Reviewing a VHH against Immunity protein 10 from Streptosporangiaceae, one replacement at a time

The target was Immunity protein 10 from Streptosporangiaceae, possibly a single domain of it; immunity proteins as a class protect bacteria from toxins. The binder was a nanobody (VHH) of 121 residues, numbered here straight along the chain. Every structure and every outcome below was computed; nothing was measured at the bench.

Target sequence: MVVRAANRDEDDELIMLGMAEYEDGSGNSLIFIVSREGEQDVELEMDAYCIVRETQATTYGGVTACELASGRLTVHFTEEAAGELDVRPVLRMDLQLDDRGVGLVRSGLREILSSGCRDERPRLSGL

Starting binder sequence: QVQLVETGGGLVQPGGSLRLSCAASGFFVNNFLMGWARQVPGKGLEWVSYISNQGDAYYQDSVKGRFTISRDNAKSTVYLQMNSLKPEDTAVYYCATALLIGGELRPLHSWGQGTQVTVSS

This is the structural model for those sequences.
């Protein structure tokens, strides 16, 4: 997958990082989302991050490793998460972004993928 | 940030029709569910209708058969065609983008100003 657009957006309730094939958000995309700490987090049952594709395919958690090196992002999924997202268990993304865009991806994924239980957190490299 | 602008409210007689529009802008907005919630006087906020990015529509029981939701992803706009309006449809209508999280529809932003719909003779 080639990534030509990345955006990080946040408010008091959510942190989102989106990556897309084209600058207008068209083509293949992945959006990573996690709730910020709040009074209602336990009641909403969002105790892990969420990943959404352009098809609305969605998984909760399910990343086992994530590596960023030399503008290439590699995301490893459980078989269940890969099936739910309809992706290969090892997803490679070529980040055709400037240094600012790569920085947004690095910081956003570090924060989002570090959420949840320690035993369920993926191995992170280059983030 | 997603920004939403609601238009199309107004005063209408019972049995009349209105069409609400919501123009959305921001990151990847076309990848989310879009829809309408309303604030009925003296009641809490309730979801009215939403539509997936693939066009699958959902309606609360009280509006089924009278309201039709649609979206135009090229314009990042969602529409609510409201026919056979009743006095109990009187409310401020709010547009939203949302996700299903844990089986619950969760809006991705704070509610805006909305658009007033008043059904009265």
């Amino acid at each position: 997958m080639v990534v030509r657009a990345a955006n990080r957006d946040e408010d008091d309730e959510l942190i989102m990082l989106g990556m897309a094939e084209y600058e207008d958000g068209s083509g293949n995309s992945l959006i990573f989302i996690v709730s910020r700490e709040g009074e209602q987090d336990v009641e909403l049952e969002m105790d892990a991050y969420c990943i959404v594709r352009e098809t609305q395919a969605t998984t909760y958690g399910g990343v086992t490793a994530c590596e960023l090196a030399s503008g290439r992002l590699t995301v490893h999924f459980t078989e269940e998460a890969a099936g739910e997202l309809d992706v290969r268990p090892v997803l490679r993304m070529d980040l055709q972004l400037d240094d600012r865009g790569v920085g947004l991806v690095r910081s956003g994924l570090r924060e989002i993928l570090s959420s949840g239980c320690r035993d369920e957190r993926p191995r992170l490299s280059g983030l | 940030q997603v920004q939403l602008v609601e238009t199309g409210g107004g005063l209408v007689q019972p049995g009349g029709s209105l069409r609400l529009s919501c123009a959305a802008s921001g990151f990847f907005v076309n990848n989310f569910l879009m829809g309408w919630a309303r604030q009925v006087p003296g009641k809490g906020l309730e979801w009215v209708s939403y539509i997936s990015n693939q066009g699958d529509a959902y309606y609360q029981d009280s509006v089924k058969g009278r309201f039709t939701i649609s979206r135009d992803n090229a314009k990042s706009t969602v529409y609510l065609q409201m026919n056979s309006l009743k006095p109990e449809d009187t409310a401020v209508y709010y547009c939203a983008t949302a996700l299903l999280i844990g089986g619950e529809l969760r809006p991705l932003h704070s509610w805006g100003q909305g658009t007033q719909v008043t059904v009265s003779s």

In its starting model, the binder used all three of its variable loops. In CDR1, Phe28 lay against the target's Gly18, Met19, Ala20 and Gly25, Phe27 touched Asn7, Asn31 met Glu54, and Phe32 met Ile31. In CDR2, the side chain of Asn53 hydrogen-bonded to the backbone of the target's Glu54. CDR3 supplied most of the greasy contact: Leu99 against Ile33 and Val52, Ile101 against Met46 and Tyr60, Arg106 along Leu14 and Leu44, and Leu108 on Met16. The framework residue Gln1 also hydrogen-bonded at Asp9 and Glu10. Each variant below was built on the current lead, which at first was this design.

The first variant was N30H, in CDR1. Asn30 had made no lasting contact with the target. The replacement was predicted to be advantageous, and N30H was carried forward. The His30 side chain hydrogen-bonded to the backbone of the target's Asp24 and rested on Gly25 and Ser26, while the binder settled into a somewhat different pose, in which Phe32 lost Ile31 and Leu99 lost Ile33. The likely reason is size: the larger aromatic ring could cover a small-residue stretch that Asn had left empty.

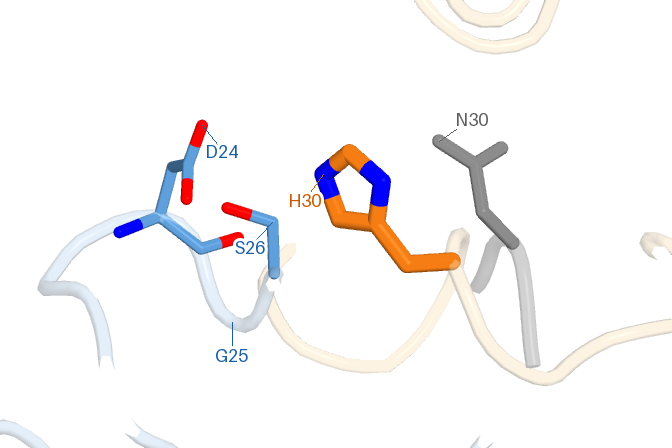
N30H in close-up, with the old side chain in gray, the new one in orange and the target's Asp24, Gly25 and Ser26 in blue. Each close-up shows one of several predicted models, with close polar atoms joined by dashes; the text counts only contacts that most of the models share.

The next variant was G102K, in CDR3. Gly102 had no side chain to offer, but its backbone hydrogen-bonded to the target's Tyr60. The variant came out ahead in the prediction and became the current lead. The backbone bond stayed, and the Lys102 side chain now lay along Tyr60. The gain probably came from giving this position a side chain long enough to use that tyrosine.

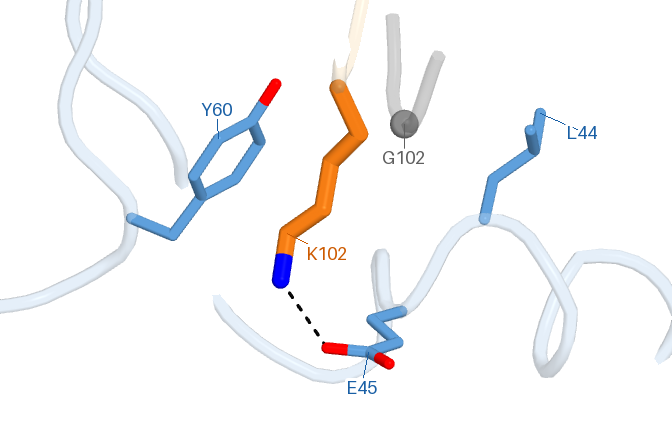
G102K in close-up, with the target's Leu44, Glu45 and Tyr60.

I101L changed the neighboring CDR3 residue. Ile101 had only grazed the target's Met46 and Tyr60. The modelled interaction got stronger, and Leu101 was kept. The new side chain still made only light contact, with Met46, Cys50 and Tyr60. Ile and Leu are equally large and equally greasy, so the difference presumably lay in where the side chain branches, though such faint contacts explain little by themselves.

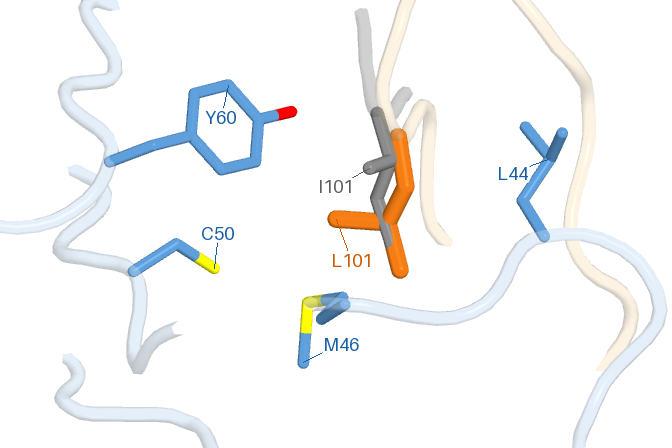
I101L in close-up, with the target's Leu44, Met46, Cys50 and Tyr60.

Q54I + S110R altered CDR2 and the end of CDR3 together. The Gln54 side chain had hydrogen-bonded to the backbone of the target's Glu54 and touched Thr55, while Ser110 had no lasting contact. The pair outperformed the current lead in silico, and both replacements were carried forward. Ile54 now lay against Gln56, and Arg110 formed a salt bridge with Asp9. Phe28 gained Ala5, Ala6 and Met19 as Phe27 gave up Ala5, Ala6 and Asn7. A positive charge opposite Asp9 is sensible chemistry, but the two replacements arrived together, so neither can be given the credit.

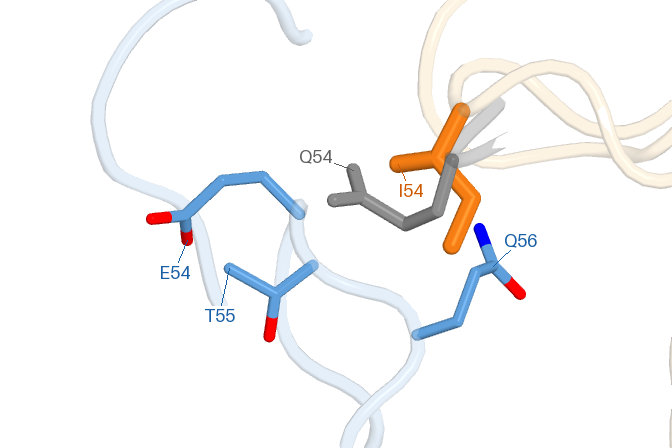
Q54I in close-up, with the target's Glu54, Thr55 and Gln56.

L101V + L108F changed two CDR3 residues. Leu101 had brushed Leu44, Cys50 and Tyr60, and Leu108 had sat on Met16. The pair was predicted to be severely damaging, and the lead did not change. The binder shifted its pose: Val101 met Tyr60, Phe108 moved onto Ile33, and Phe28 lost Ala5, Ala6 and Asn7. The displaced pose suggests that the old arrangement no longer fitted, but this variant alone could not say which replacement was responsible.

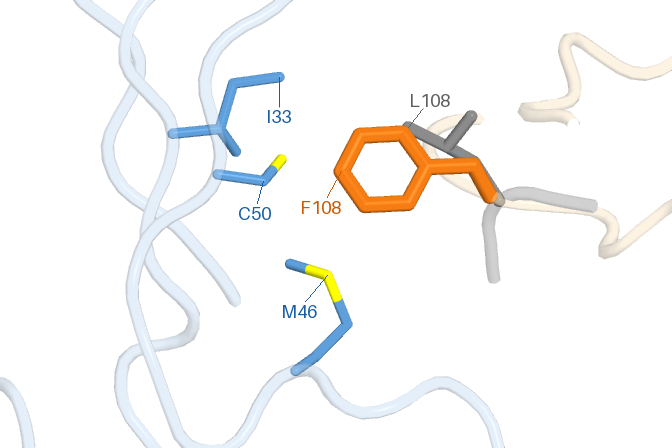
L108F in close-up, with the old binder laid onto the new pose and the target's Ile33, Met46 and Cys50.

L108F was then modelled by itself, replacing the leucine that rested on the target's Met16. It underperformed the current lead by a wide margin in silico and was dropped. Phe108 touched more of the target, reaching Asp9, Glu10, Asp11 and Leu14 as well as Met16, but Phe28 lost Glu23 and Asp24. The larger ring was probably too bulky for this spot, and part of its new contact was with acidic residues that offer a greasy side chain little.

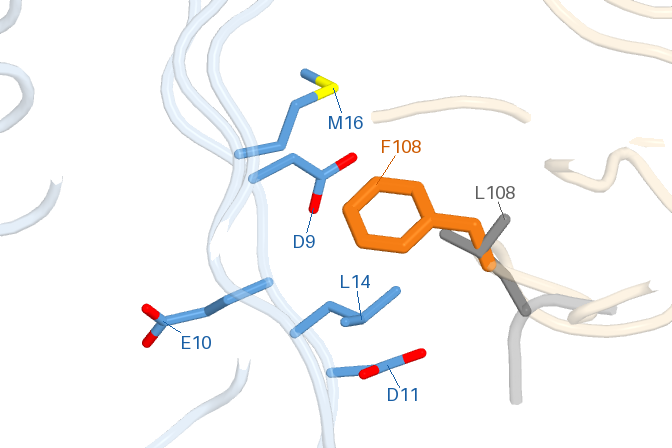
L108F in close-up, with the target's Asp9, Glu10, Asp11, Leu14 and Met16.

P107E tested the position next door, where Pro107 had come only marginally near the target's Asp11. The replacement was predicted to be tolerated, with essentially no change, and the lead kept its proline. Glu107 had the same marginal contact with Asp11. A side chain that hardly meets the target has little to win or lose, which is probably why the swap was neutral.

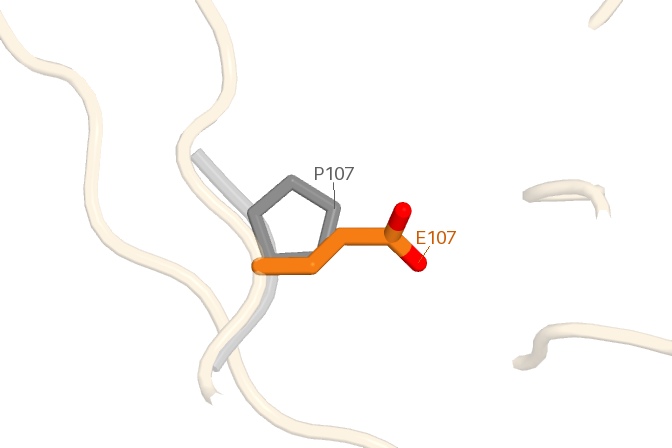
P107E in close-up, with no target residue close enough to be drawn.

L101V was also modelled alone. Leu101 had its light contacts with Leu44, Cys50 and Tyr60. The modelled interaction got much weaker, and Leu101 stayed. Val101 kept only a faint touch on Tyr60. In CDR1, Phe28 lost Glu23 and Asp24, and Val29 lost its backbone-to-backbone hydrogen bond with Asp24. Valine is shorter than leucine and probably could not reach as far, though the lost contacts were too light to account for so large a drop.

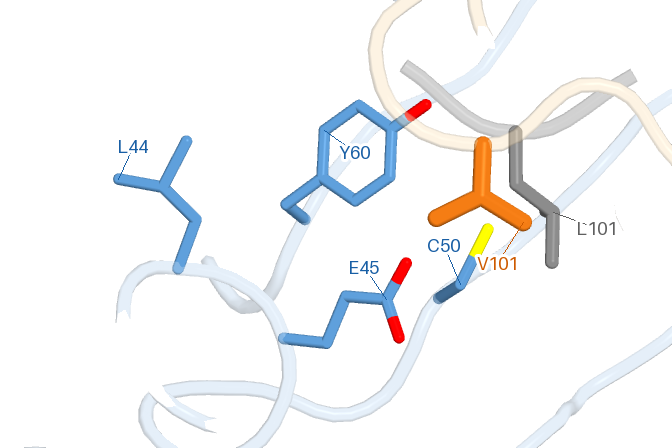
L101V in close-up, with the target's Leu44, Glu45, Cys50 and Tyr60.

F27L replaced a CDR1 aromatic that had lightly touched the target's Asn7, Asp9, Glu23 and Asp24. The variant fell far behind the current lead in the prediction and was not kept. Leu27 sat more firmly on Asn7 and Asp24, and the Arg110 side chain gained a hydrogen bond to the backbone of Glu10, yet Phe28 lost Ala5, Glu23 and Asp24. Phe27 may have mattered more for holding its neighbor in place than for its own contacts, but the contacts do not settle this.

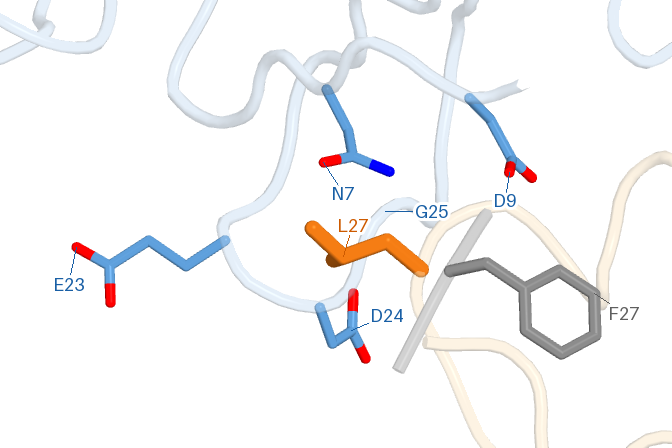
F27L in close-up, with the target's Asn7, Asp9, Glu23, Asp24 and Gly25.

K102R swapped one positive side chain for another. Lys102 had lain along Tyr60, its side chain hydrogen-bonded to the backbone of the target's Glu45 and its own backbone bonded to Tyr60. The prediction put the variant level with the current lead, so lysine stayed. Arg102 kept the backbone bond, shifted its side-chain bond to the backbone of Glu43, and touched Glu43, Glu45 and Tyr60. Either positive charge suits this acidic patch; the binder's Glu104, now close to the like-charged Glu43, may have offset the extra contact.

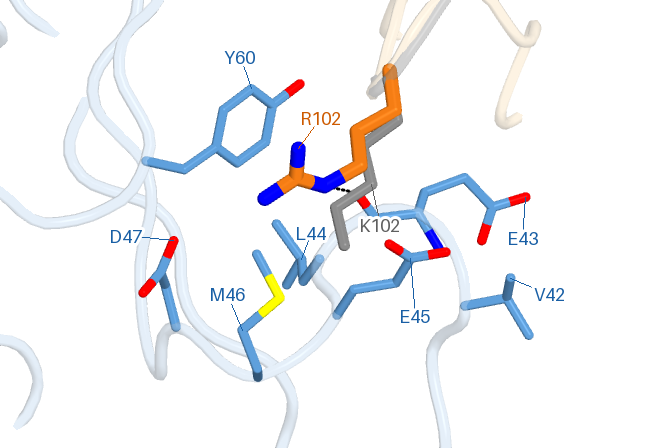
K102R in close-up, with the target's Val42, Glu43, Leu44, Glu45, Met46, Asp47 and Tyr60.

L99M addressed the CDR3 leucine that lay on the target's Ile33. The variant came out behind in the prediction, and Leu99 was retained. Met99 touched both Ile33 and Val52, while Asn31 lost Gly25. More contact did not help here; methionine's greater flexibility may have cost something, but the contacts do not show it.

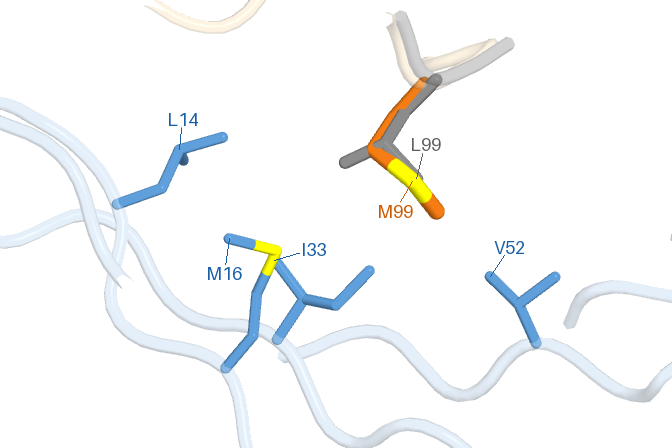
L99M in close-up, with the target's Leu14, Met16, Ile33 and Val52.

P107E + L108F paired two replacements already modelled singly. Pro107 was marginal to Asp11, and Leu108 sat on Met16. The pair was predicted to be damaging, and the lead stood. Glu107 remained marginal, and Phe108 again spread over Asp9, Glu10, Asp11, Leu14 and Met16. Phe27 took up Ala5, Ala6 and Asn7 as Phe28 lost Ala5, Ala6 and Met19. Since P107E alone was neutral, the bulky Phe108 remains the likelier cause.

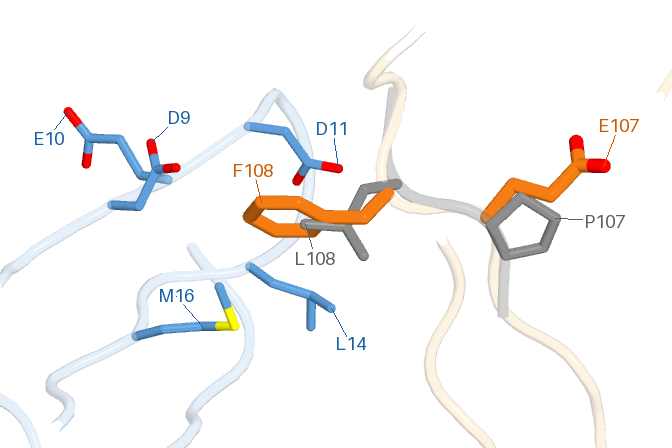
P107E and L108F in close-up, with the target's Asp9, Glu10, Asp11, Leu14 and Met16.

N31V + L101V joined CDR1 to CDR3. Asn31 had rested on the target's Gly25 and Ile31 and hydrogen-bonded to Ser29, while Leu101 had its usual light contacts. The modelled interaction became far weaker, and neither replacement was kept. Val31 met Ile31 and Val52, Val101 barely reached Tyr60, and the pose shifted. Valine cannot make the side-chain hydrogen bond that asparagine can, but L101V was already severely damaging alone, so the share due to N31V is unknown.

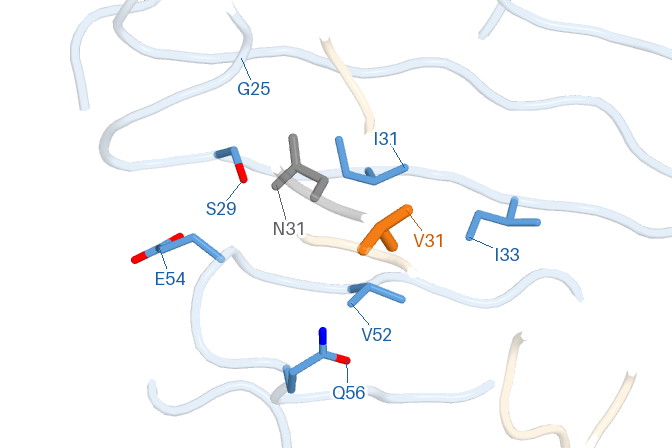
N31V in close-up, with the target's Gly25, Ser29, Ile31, Ile33, Val52, Glu54 and Gln56.

F32M + L101V took a similar form. Phe32 had sat on the target's Met16, and Leu101 was as before. This variant underperformed in silico, and the lead held. Met32 stayed on Met16, and Val101 now touched Leu44 and Met46, but Phe28 lost Ala5, Ala6 and Met19 to a shift that favored Phe27. L101V is enough to explain a loss; F32M was never isolated.

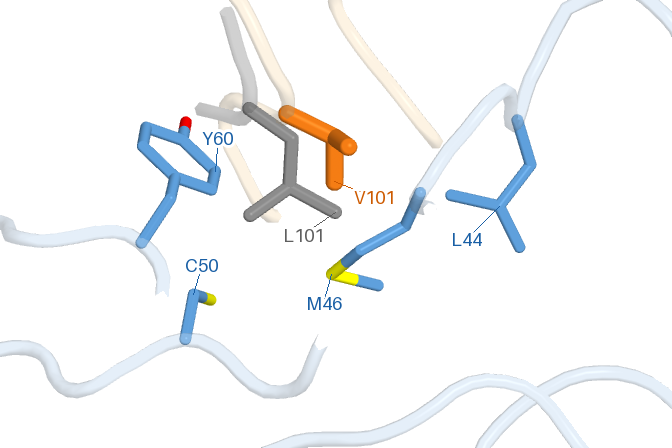
L101V in close-up, with the target's Leu44, Met46, Cys50 and Tyr60.

H30N returned position 30 to its original residue. His30 had rested on Gly25 and Ser26, with a backbone-to-backbone hydrogen bond to Asp24. The reversal was predicted to be highly damaging, and His30 stayed. The Asn30 side chain did hydrogen-bond to the backbone of Asp24, but the cover over Gly25 and Ser26 was gone, and Phe28 lost Glu23, Asp24 and Gly25. This agrees with the earlier inference that the larger ring matters here.

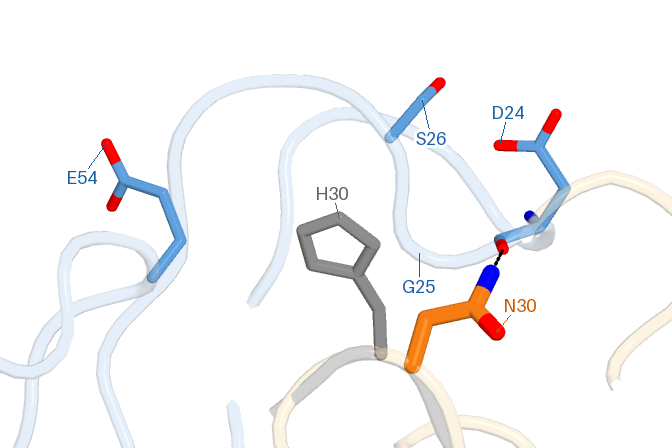
H30N in close-up, with the target's Asp24, Gly25, Ser26 and Glu54.

The best design overall was therefore the lead carrying N30H, G102K, I101L, Q54I and S110R, predicted to be far ahead of the starting binder.

Final binder sequence: QVQLVETGGGLVQPGGSLRLSCAASGFFVHNFLMGWARQVPGKGLEWVSYISNIGDAYYQDSVKGRFTISRDNAKSTVYLQMNSLKPEDTAVYYCATALLLKGELRPLHRWGQGTQVTVSS

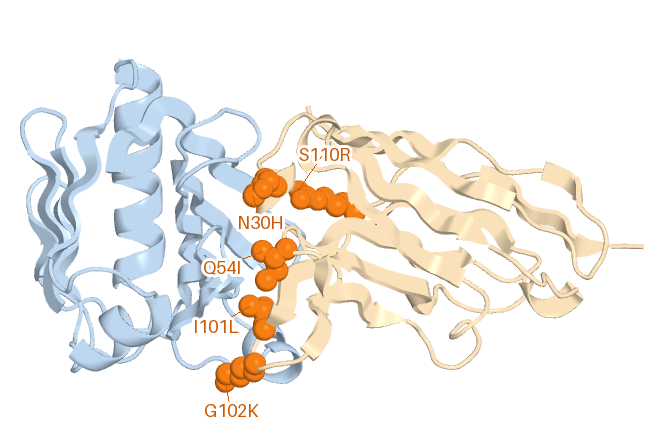
The whole final complex, with the target in pale blue, the binder in pale orange and the side chains that differ from the start as orange spheres.

Taken together, the predictions favor a binder that sets greasy side chains on the target's strands and positive ones beside its acidic loops. In CDR1, they favor Phe27 over leucine, Phe28 left free to cover the stretch from Ala5 to Gly25, and histidine rather than asparagine at 30. In CDR3, they favor leucine at 99, 101 and 108: methionine at 99 was worse, valine at 101 lost in every variant that carried it, and phenylalanine at 108 did the same. Position 102 wants a long positive side chain, lysine or arginine, near Tyr60 and the glutamates. Arg110 beside Asp9 and Ile54 on Gln56 look useful, but only as a pair. Asn31 and Phe32 are best left alone until each is tested singly, and position 107 seems free to vary. Above all, extra contact was a poor guide: several variants touched more of the target at the changed position and were still predicted to bind less well.